# Reshaping an antibody interface with a methyltransferase

The target is a class I SAM-dependent methyltransferase from Bacillota, possibly just one domain of it.

Target sequence: MNEIFRQIPLYRFIMFCNETTMDKVVLDCGAGGNCPPLSLFSEYGYKTHGIEFDINQLKEANMYADEKNQDLNIEHGDMRYLKFEDETFSFVYSYNSVFHMRKEDVLKSINEMKRVLKPRGLILKIWKYCIKKLGY

Starting antibody Fv, numbered sequentially along each chain: VH: EVQLVESGGGVVQPGRSLRLSCAASGFTIGDSVTHWVRQAPGRGLEWVAVIGAGSNKKHYVDSVKGRFTISRDNSKNTLYLQMNSLRAEDTAVYFCASDDGEEPPFINYWGQGTLVTVSS VL: DIQMTQSPSSLSASVGDRVTITCRASQSTSNPLNWYQQKPGKAPNLLIFADDNLQSGVPSRFSGSGSGTEFTLTISSLQPEDFAAYYCLQELIKSYTFGQGTRLEIK

In silico complex, binder last:
Amino acid sequence: MNEIFRQIPLYRFIMFCNETTMDKVVLDCGAGGNCPPLSLFSEYGYKTHGIEFDINQLKEANMYADEKNQDLNIEHGDMRYLKFEDETFSFVYSYNSVFHMRKEDVLKSINEMKRVLKPRGLILKIWKYCIKKLGY
Amino acid sequence: EVQLVESGGGVVQPGRSLRLSCAASGFTIGDSVTHWVRQAPGRGLEWVAVIGAGSNKKHYVDSVKGRFTISRDNSKNTLYLQMNSLRAEDTAVYFCASDDGEEPPFINYWGQGTLVTVSS
Amino acid sequence: DIQMTQSPSSLSASVGDRVTITCRASQSTSNPLNWYQQKPGKAPNLLIFADDNLQSGVPSRFSGSGSGTEFTLTISSLQPEDFAAYYCLQELIKSYTFGQGTRLEIK
């Protein structure tokens, strides 16, 4: 029970998701790292998908999933350009995934998360970020 | 400079197998999303297969599922397409294509292609 | 699966003409769309990425627009070197779909 204690909002989010009648299909934007939260969703029977831009964090998440015999469907990608159809996911979240993004890129990422979310789906966004000025 | 160079094309009989190679330089193939795209003579482009960056995720067009396998060897910086049970409709120029691991992750680099002819 | 339909399938135009090529998706999607140029006997080259972003080194006479189900590529003043086939591509994580192509012939 690793970093999850510091991520109480994610535990509350999955509880809210569990209370819905929506299909159990979830997307994690920024899904990398050595203890991916999608592993918990998978244990609750969710069909999981994840997008991670940092190759090293992606490899860490896949190693973790392999050790647990889970297929989390975490792939390389850019959350500003989600390669999913509109209204694909019942649940979408991004947690601590947008550090040092420009304001325009943050907005584009939010719009993409909303685009792929089904009507009446649940979304969680908790970011600690520095918005950099346009032109870097 | 990013370069992709395909090899292994040729003339084969239906039902036989062939392996294509794509040597990459100027980027790390394991850190990029790489594809095979084909073009039958006088026809349009058709996407065939993809292998994901930093993962073992593979996806195929329906017409080749179960017959073709995309793979890579990171030590040789090389992408492969194993083509089994070849059919006449597989006759095409096969291109290797990649996003080189940079943002945004869209196909931006192409090889020159290698011709595969399946005929009796 | 999404089908991408390009129109026209072929087009003849004169140097200096404005040319428009359209791709339509069979299902409603707002996914970014890319445009490629392929000259005879050559590999494709990226012209436009994510609907309207001009790739580095591509002349400014090329522009892209659109969203949802309809996307366009425009050449504002056709040049002799623009004789080529043009393709749209929609990239989805599990499948990548090209339009059938448009042959542009210079009169």
């Amino acid at each position: 029970m690793n970093e999850i204690f510091r991520q109480i909002p994610l535990y509350r989010f999955i509880m809210f998701c569990n209370e819905t009648t929506m299909d159990k299909v979830v997307l994690d934007c920024g899904a990398g790292g050595n203890c991916p939260p999608l592993s918990l969703f998978s244990e609750y029977g969710y069909k999981t998908h994840g997008i991670e831009f940092d190759i090293n964090q992606l490899k860490e998440a896949n190693m973790y999933a392999d050790e647990k015999n889970q297929d989390l469907n975490i792939e390389h990608g850019d959350m500003r350009y989600l390669k999913f159809e509109d209204e694909t996911f019942s649940f979408v979240y991004s947690y601590n995934s947008v550090f040092h993004m420009r304001k325009e890129d943050v907005l584009k990422s939010i719009n993409e998360m909303k685009r792929v979310l089904k009507p009446r789906g649940l979304i969680l966004k908790i970011w600690k970020y520095c918005i950099k000025k346009l032109g870097y | 400079e990013v370069q992709l160079v395909e090899s292994g094309g040729g003339v084969v009989q239906p039902g036989r197998s062939l392996r294509l190679s794509c040597a990459a330089s100027g980027f790390t193939i394991g850190d990029s999303v790489t594809h095979w795209v084909r073009q039958a003579p006088g026809r349009g482009l058709e996407w065939v297969a993809v292998i994901g960056a930093g993962s073992n995720k593979k996806h195929y067009v329906d017409s080749v599922k179960g017959r073709f396998t995309i793979s890579r060897d990171n030590s040789k910086n090389t992408l492969y397409l194993q083509m089994n049970s070849l059919r006449a409709e597989d006759t095409a120029v096969y291109f290797c294509a990649s996003d080189d691991g940079e943002e945004p992750p869209f196909i931006n680099y192409w090889g020159q292609g290698t011709l595969v002819t399946v005929s009796s | 699966d999404i089908q991408m339909t390009q129109s026209p399938s072929s087009l003849s135009a004169s140097v200096g003409d404005r040319v428009t090529i359209t791709c339509r998706a069979s299902q409603s999607t707002s996914n970014p769309l890319n445009w490629y140029q392929q000259k005879p006997g050559k590999a494709p080259n990226l012209l436009i990425f994510a609907d309207d972003n001009l790739q580095s080194g591509v002349p400014s006479r090329f522009s892209g627009s659109g969203s949802g189900t309809e996307f366009t590529l425009t050449i504002s003043s056709l040049q002799p070197e623009d004789f080529a086939a043009y393709y749209c591509l929609q990239e989805l994580i599990k499948s990548y779909t090209f339009g059938q192509g448009t042959r542009l012939e210079i009169k």

Every structure and outcome here is computed, so the score comparing designs is a prediction, not a laboratory measurement.

## The loop around the target's Tyr81 and Lys83

The first step, heavy-chain F106E, underperforms the starting design in silico by a wide margin. Phe106, in CDR-H3, packs against the target's Tyr81 and Lys83. Glutamate might seem a natural partner for the lysine, but the variant cannot be reliably placed on the target, suggesting that the ring matters more than a complementary charge. The start remains the incumbent, the best design so far.

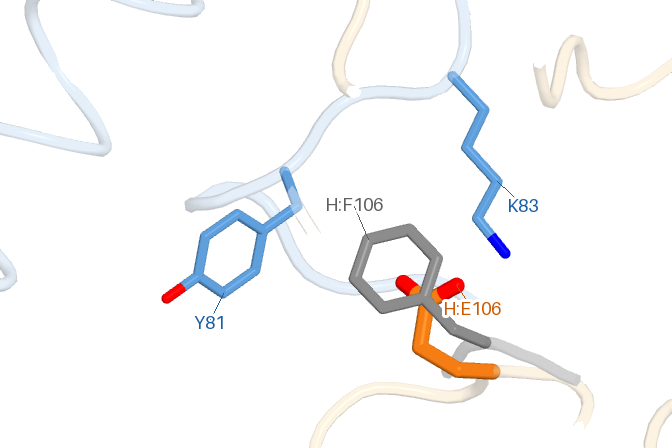
Heavy-chain F106E beside the target's Tyr81 and Lys83, with the old side chain gray, the new one orange and target residues blue. In every panel, a dashed line is a polar contact in that particular model; the text follows the consensus of the predictions, so the two can differ.

Heavy-chain D99E is superior by the score and becomes the incumbent. Asp99, also in CDR-H3, has no consistent target contact, whereas glutamate forms a salt bridge with the target's Lys83. One extra methylene probably brings the charge within reach, outweighing a lost hydrogen bond from heavy-chain His59 to the target's Glu75.

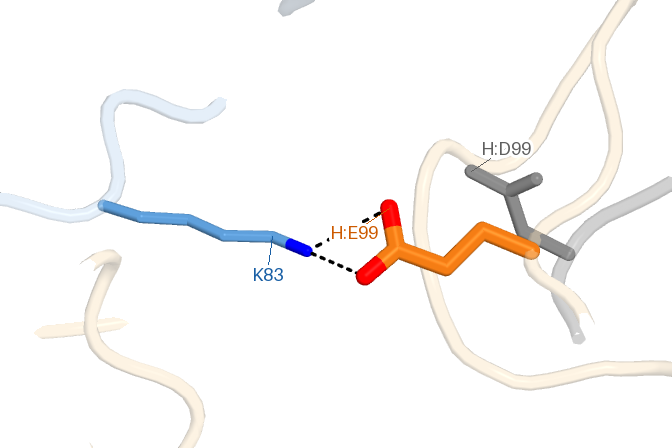
Heavy-chain D99E with the target's Lys83.

Heavy-chain E103D + light-chain L92G underperforms in silico and is dropped. Asp103 keeps the salt bridge to the target's Arg80 and no longer crowds its negatively charged Asp78. Glycine, however, gives up Leu92's packing on the target's Phe84 and Glu85, and heavy-chain Pro105 loses its backbone hydrogen bond to Lys83. New CDR-L1 contacts apparently fail to compensate, though neither substitution can be blamed alone.

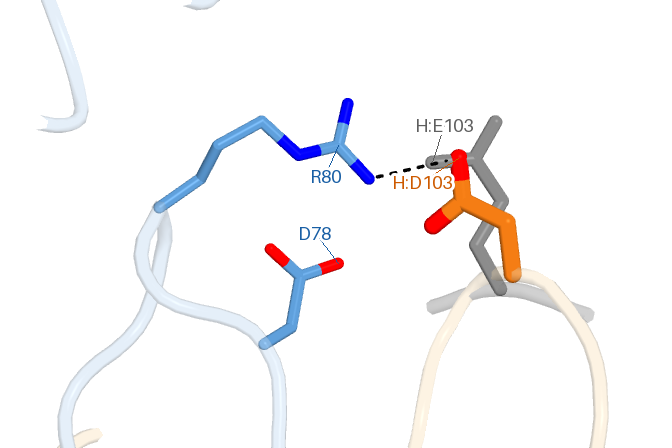
Heavy-chain E103D with the target's Asp78 and Arg80.

Next, heavy-chain F106Y + light-chain E91Y is far inferior by the score, and the incumbent stays. Again no trustworthy complex emerges. Both original residues pack on the target's Lys83, and Glu91 also forms a salt bridge with it. Losing that charge, accommodating a hydroxyl at 106, or both could be responsible.

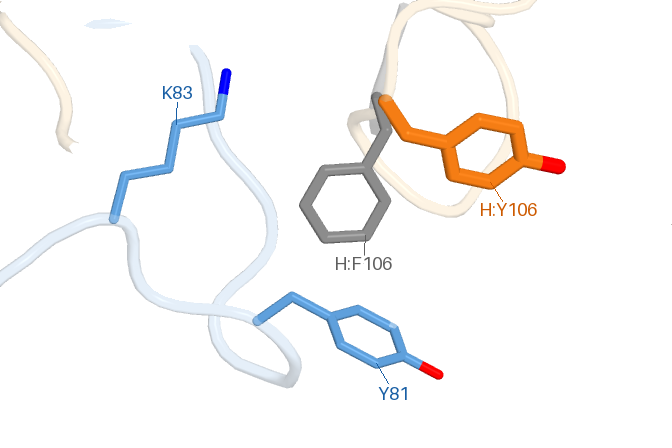
Heavy-chain F106Y with the target's Tyr81 and Lys83.

## The rim of the interface

Heavy-chain V33P + light-chain F49Y roughly ties the incumbent in silico and is not kept. Before and after, position 33 only grazes the target's His76, and framework position 49 its Tyr81. Heavy-chain His59 regains its bond to the target's Glu75, while heavy-chain Asp31 loses contact with Ile55 and Lys59, changes that may cancel.

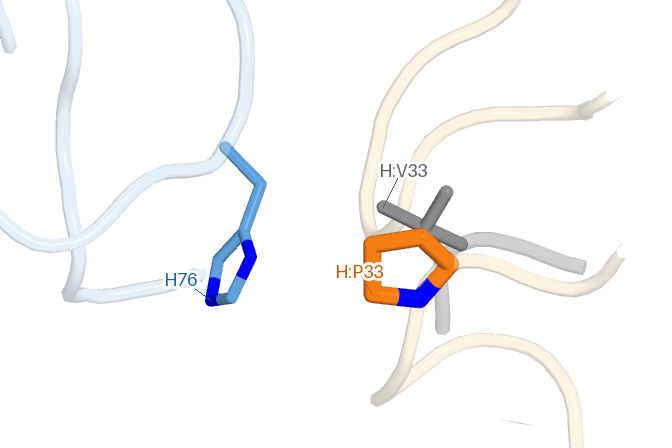
Heavy-chain V33P with the target's His76.

Light-chain N53H is about level by the score, so Asn53 stays. The asparagine, in CDR-L2, has no lasting target contact, and histidine merely brushes the target's Tyr81 and Lys108. Light-chain Asn31 loses a hydrogen bond to the target's Arg115 at no evident cost.

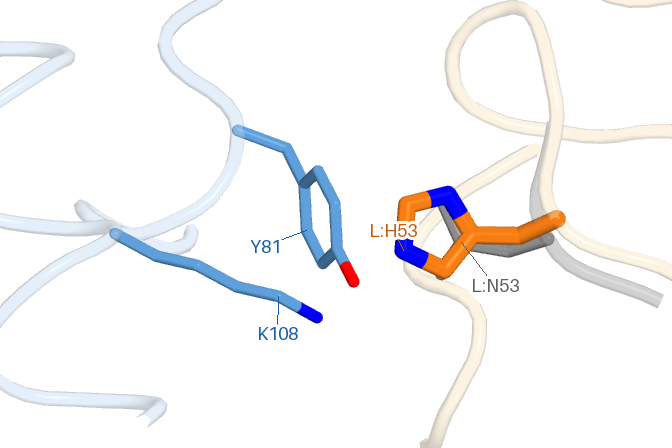
Light-chain N53H with the target's Tyr81 and Lys108.

Heavy-chain S55T also matches the incumbent in silico and is set aside. Both side chains sit at the fringe of the target's Asn62, where an added methyl seems to find little to pack against.

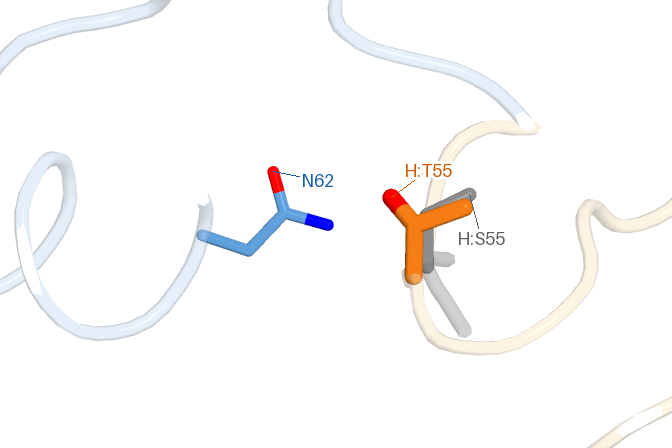
Heavy-chain S55T with the target's Asn62.

## The target's helix and neighboring strand

Heavy-chain G52K + G101I outperforms the incumbent in silico and replaces it. Gly52, in CDR-H2, has no steady contact, while lysine packs against the target's Glu75. Position 101 lightly touches the target's Phe53 and His76, and isoleucine extends that to Ile55. Heavy-chain Ser55 gains a hydrogen bond to Glu75 and Pro105 packs on Gly77, although other contacts go, including the salt bridge from heavy-chain Glu103 to Arg80. Filling space beside two glycines may help, but the credit belongs to the pair.

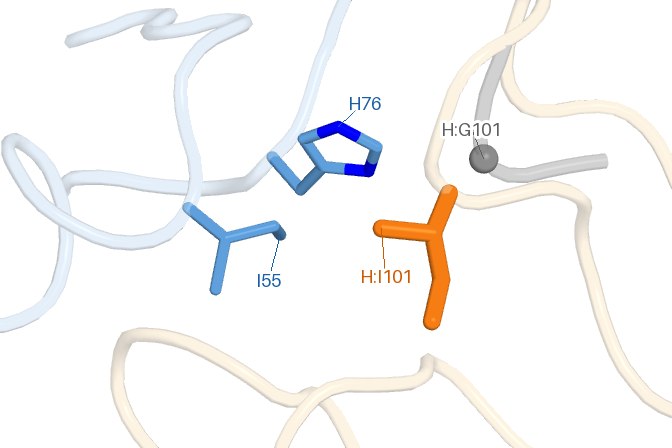
Heavy-chain G101I with the target's Ile55 and His76.

Heavy-chain G54V + light-chain L92R is superior by the score and is carried forward. Gly54 hardly reaches the target's helix, whereas valine packs on Leu58, Lys59 and Asn62, plausibly adding buried nonpolar surface. Arg92 gives up leucine's packing on the target's Phe84 but stays against Glu85, an oppositely charged partner. Heavy-chain Lys52 now forms a salt bridge with Glu75 as Ser55's bond disappears, and Ile101 gains a backbone hydrogen bond to His76. Either substitution could drive the gain.

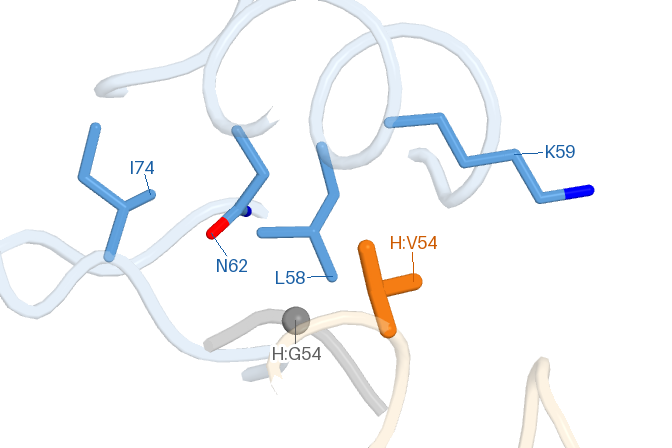
Heavy-chain G54V with the target's Leu58, Lys59, Asn62 and Ile74.

## The light-chain loops

Light-chain N53F underperforms in silico and is discarded. Asparagine now skims the target's Tyr81 and Lys108, and phenylalanine packs properly on Tyr81. Yet heavy-chain Pro105 loses its packing on the target's His76, as does light-chain Asn31 on Glu85. The local gain may come at the expense of the overall fit.

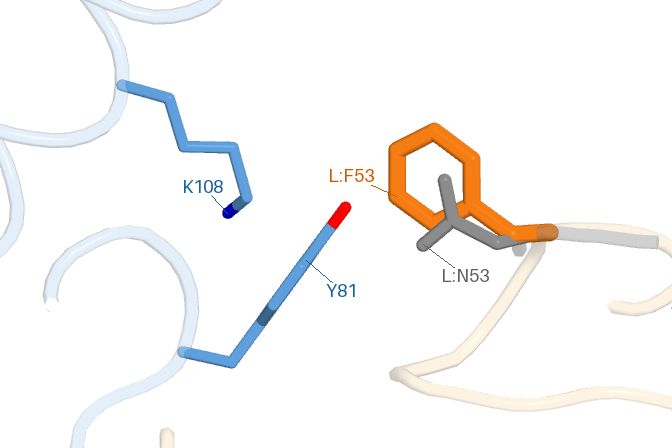
Light-chain N53F with the target's Tyr81 and Lys108.

Light-chain S30K + A50R is markedly inferior by the score, leaving the incumbent in place. Lys30 keeps serine's contact with the target's Arg115 and adds Asp86. Arg50 packs on Tyr81 as alanine does and forms a salt bridge with Glu112, but lies close to Arg115. Two new positive charges near that arginine may be unfavorable. Heavy-chain Ile101 and Pro105 also lose their packing on the target's Ile55 and His76, respectively.

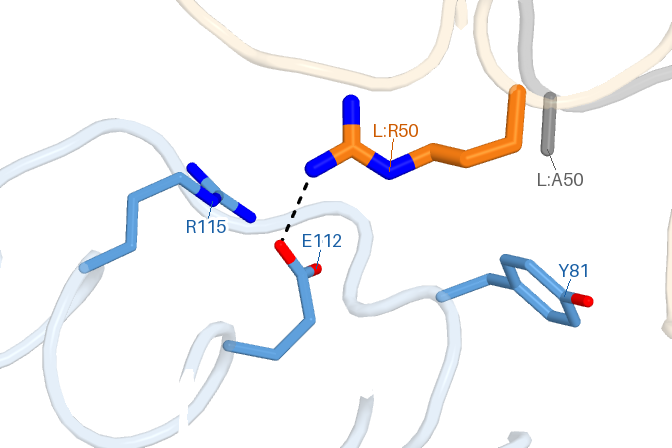
Light-chain A50R with the target's Tyr81, Glu112 and Arg115.

Heavy-chain D100S + light-chain I93H makes no clear difference in silico and is not adopted. Position 100 stays marginal to the target's His76. In CDR-L3, Ile93 packs on the target's Glu75, Lys83 and Phe84, with a backbone-to-backbone hydrogen bond to Lys83. Histidine preserves that bond and the Phe84 contact, and hydrogen-bonds to Glu75, while heavy-chain Ile101 loses its bond to His76.

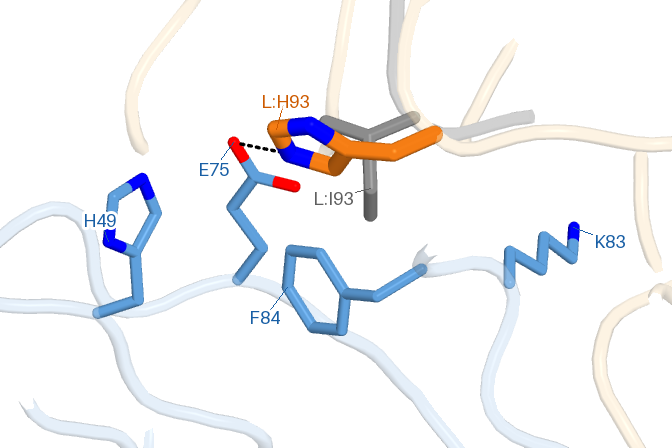
Light-chain I93H with the target's His49, Glu75, Lys83 and Phe84.

Light-chain I93L is likewise on a par by the score, and isoleucine stays. Leucine drops the packing on the target's Glu75 and Lys83 but retains the backbone bond and the Phe84 contact. All three residues tried here share those two features, which may explain the tolerance.

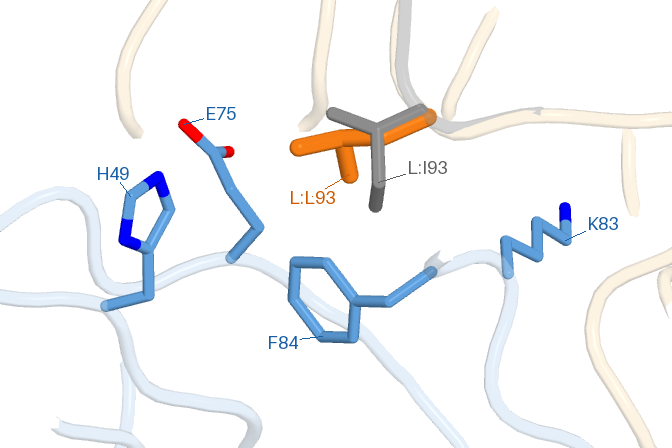
Light-chain I93L with the target's His49, Glu75, Lys83 and Phe84.

## CDR-H2 and CDR-H3

Heavy-chain K52T + E102Q holds even in silico and is not retained. Threonine still packs on the target's Glu75, trading the salt bridge for a hydrogen bond, and heavy-chain Ser55 adds another. Position 102 remains at the edge of the target's Phe53. Glu75 seems about as well served by neutral donors as by a charge.

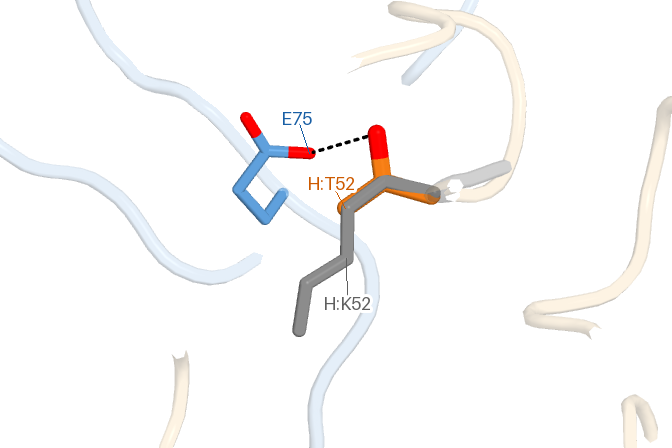
Heavy-chain K52T with the target's Glu75.

With heavy-chain I101E + F106W, the design is inferior by the score and the incumbent stands. Glutamate loses isoleucine's packing on the target's Ile55 and the backbone bond to His76. Tryptophan still packs on Tyr81 and Lys83, but heavy-chain Pro105 slips off His76, and light-chain Pro32 off Leu82 and Lys83. A charge beside a nonpolar residue, a bulkier ring, or both may disturb the fit.

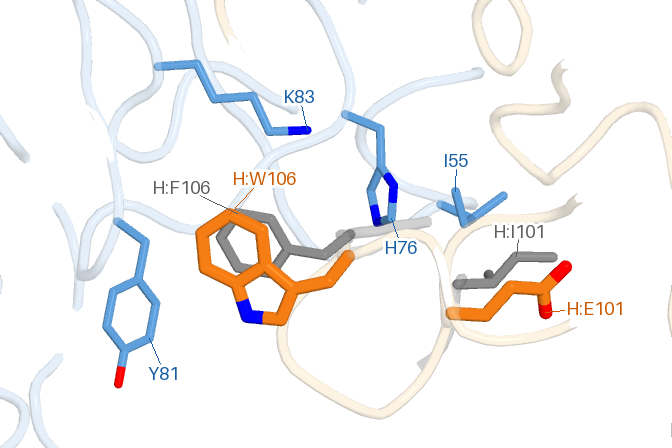
Heavy-chain I101E + F106W with the target's Ile55, His76, Tyr81 and Lys83.

## CDR-L2 and CDR-L1

Light-chain N53D underperforms in silico and is rejected. Aspartate turns asparagine's glancing contacts into a hydrogen bond with the target's Tyr81 and a salt bridge with Lys108, which hardly explains a decline. As with phenylalanine here, though, heavy-chain Pro105 loses the target's His76, so firmer engagement at this edge may shift the center.

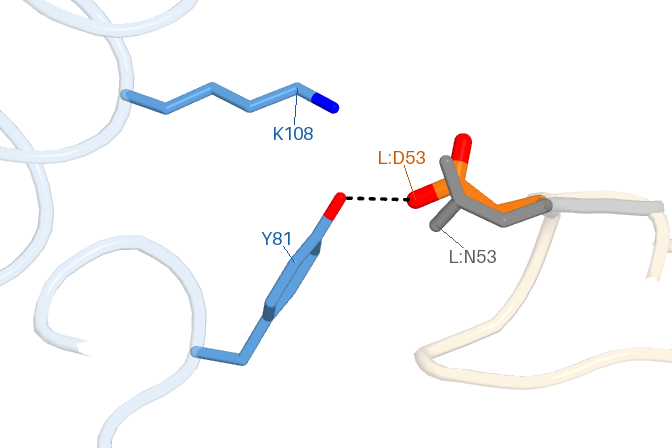
Light-chain N53D with the target's Tyr81 and Lys108.

Light-chain N31V outperforms the incumbent in silico and takes its place. Asn31 hydrogen-bonds to the backbone of the target's Lys83 and packs on Glu85, and valine keeps only the packing. The contacts do not account for the gain, though valine may be cheaper to bury than a polar amide.

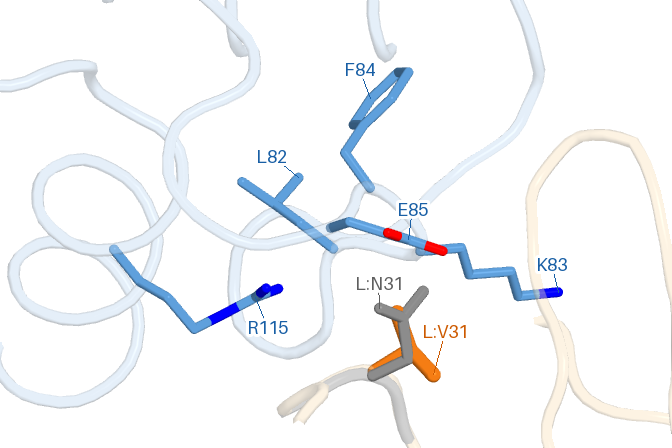
Light-chain N31V with the target's Leu82, Lys83, Phe84, Glu85 and Arg115.

## The assembled complex

The best design overall carries heavy-chain G52K + G54V + D99E + G101I and light-chain N31V + L92R. It is far superior to the start by the score, with a confidently predicted interface.

Final sequence: VH: EVQLVESGGGVVQPGRSLRLSCAASGFTIGDSVTHWVRQAPGRGLEWVAVIKAVSNKKHYVDSVKGRFTISRDNSKNTLYLQMNSLRAEDTAVYFCASEDIEEPPFINYWGQGTLVTVSS VL: DIQMTQSPSSLSASVGDRVTITCRASQSTSVPLNWYQQKPGKAPNLLIFADDNLQSGVPSRFSGSGSGTEFTLTISSLQPEDFAAYYCLQERIKSYTFGQGTRLEIK

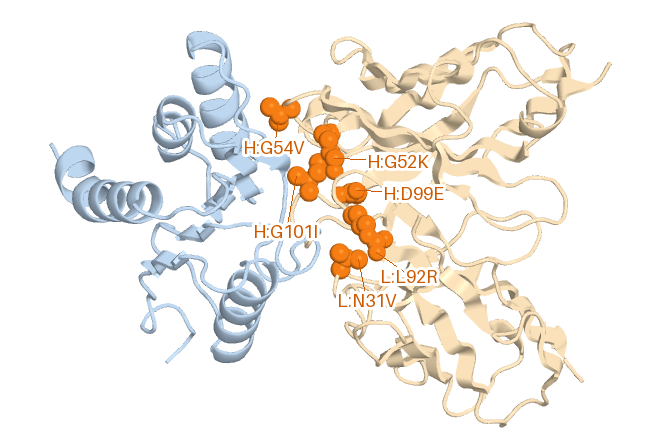
The final complex, with the target pale blue, the binder pale orange and side chains that differ from the start as orange spheres.

## What this target wants

The predictions favor surrounding the target's Tyr81 and Lys83. Heavy-chain Phe106 packs on both, heavy-chain Glu99 and light-chain Glu91 pair with the lysine, and heavy-chain Pro105 and light-chain position 93 hold it through backbone hydrogen bonds. Position 93 accepts isoleucine, leucine or histidine.

Around that core, the favored design puts nonpolar side chains at heavy-chain 54 and 101 against the target's helix, and a hydrogen-bond donor at heavy-chain 52 for the target's Glu75. Light-chain Val31 packs on the target's Glu85, and light-chain Arg92 forms a salt bridge with it. Of these, only Val31 is tested alone.

The predictions disfavor glutamate at heavy-chain 106, phenylalanine or aspartate at light-chain 53, and the pair of added positive charges near the target's Arg115. Every variant that loses the packing of heavy-chain Pro105 on the target's His76 fares worse, so a new contact at the rim is best judged by what happens to the center.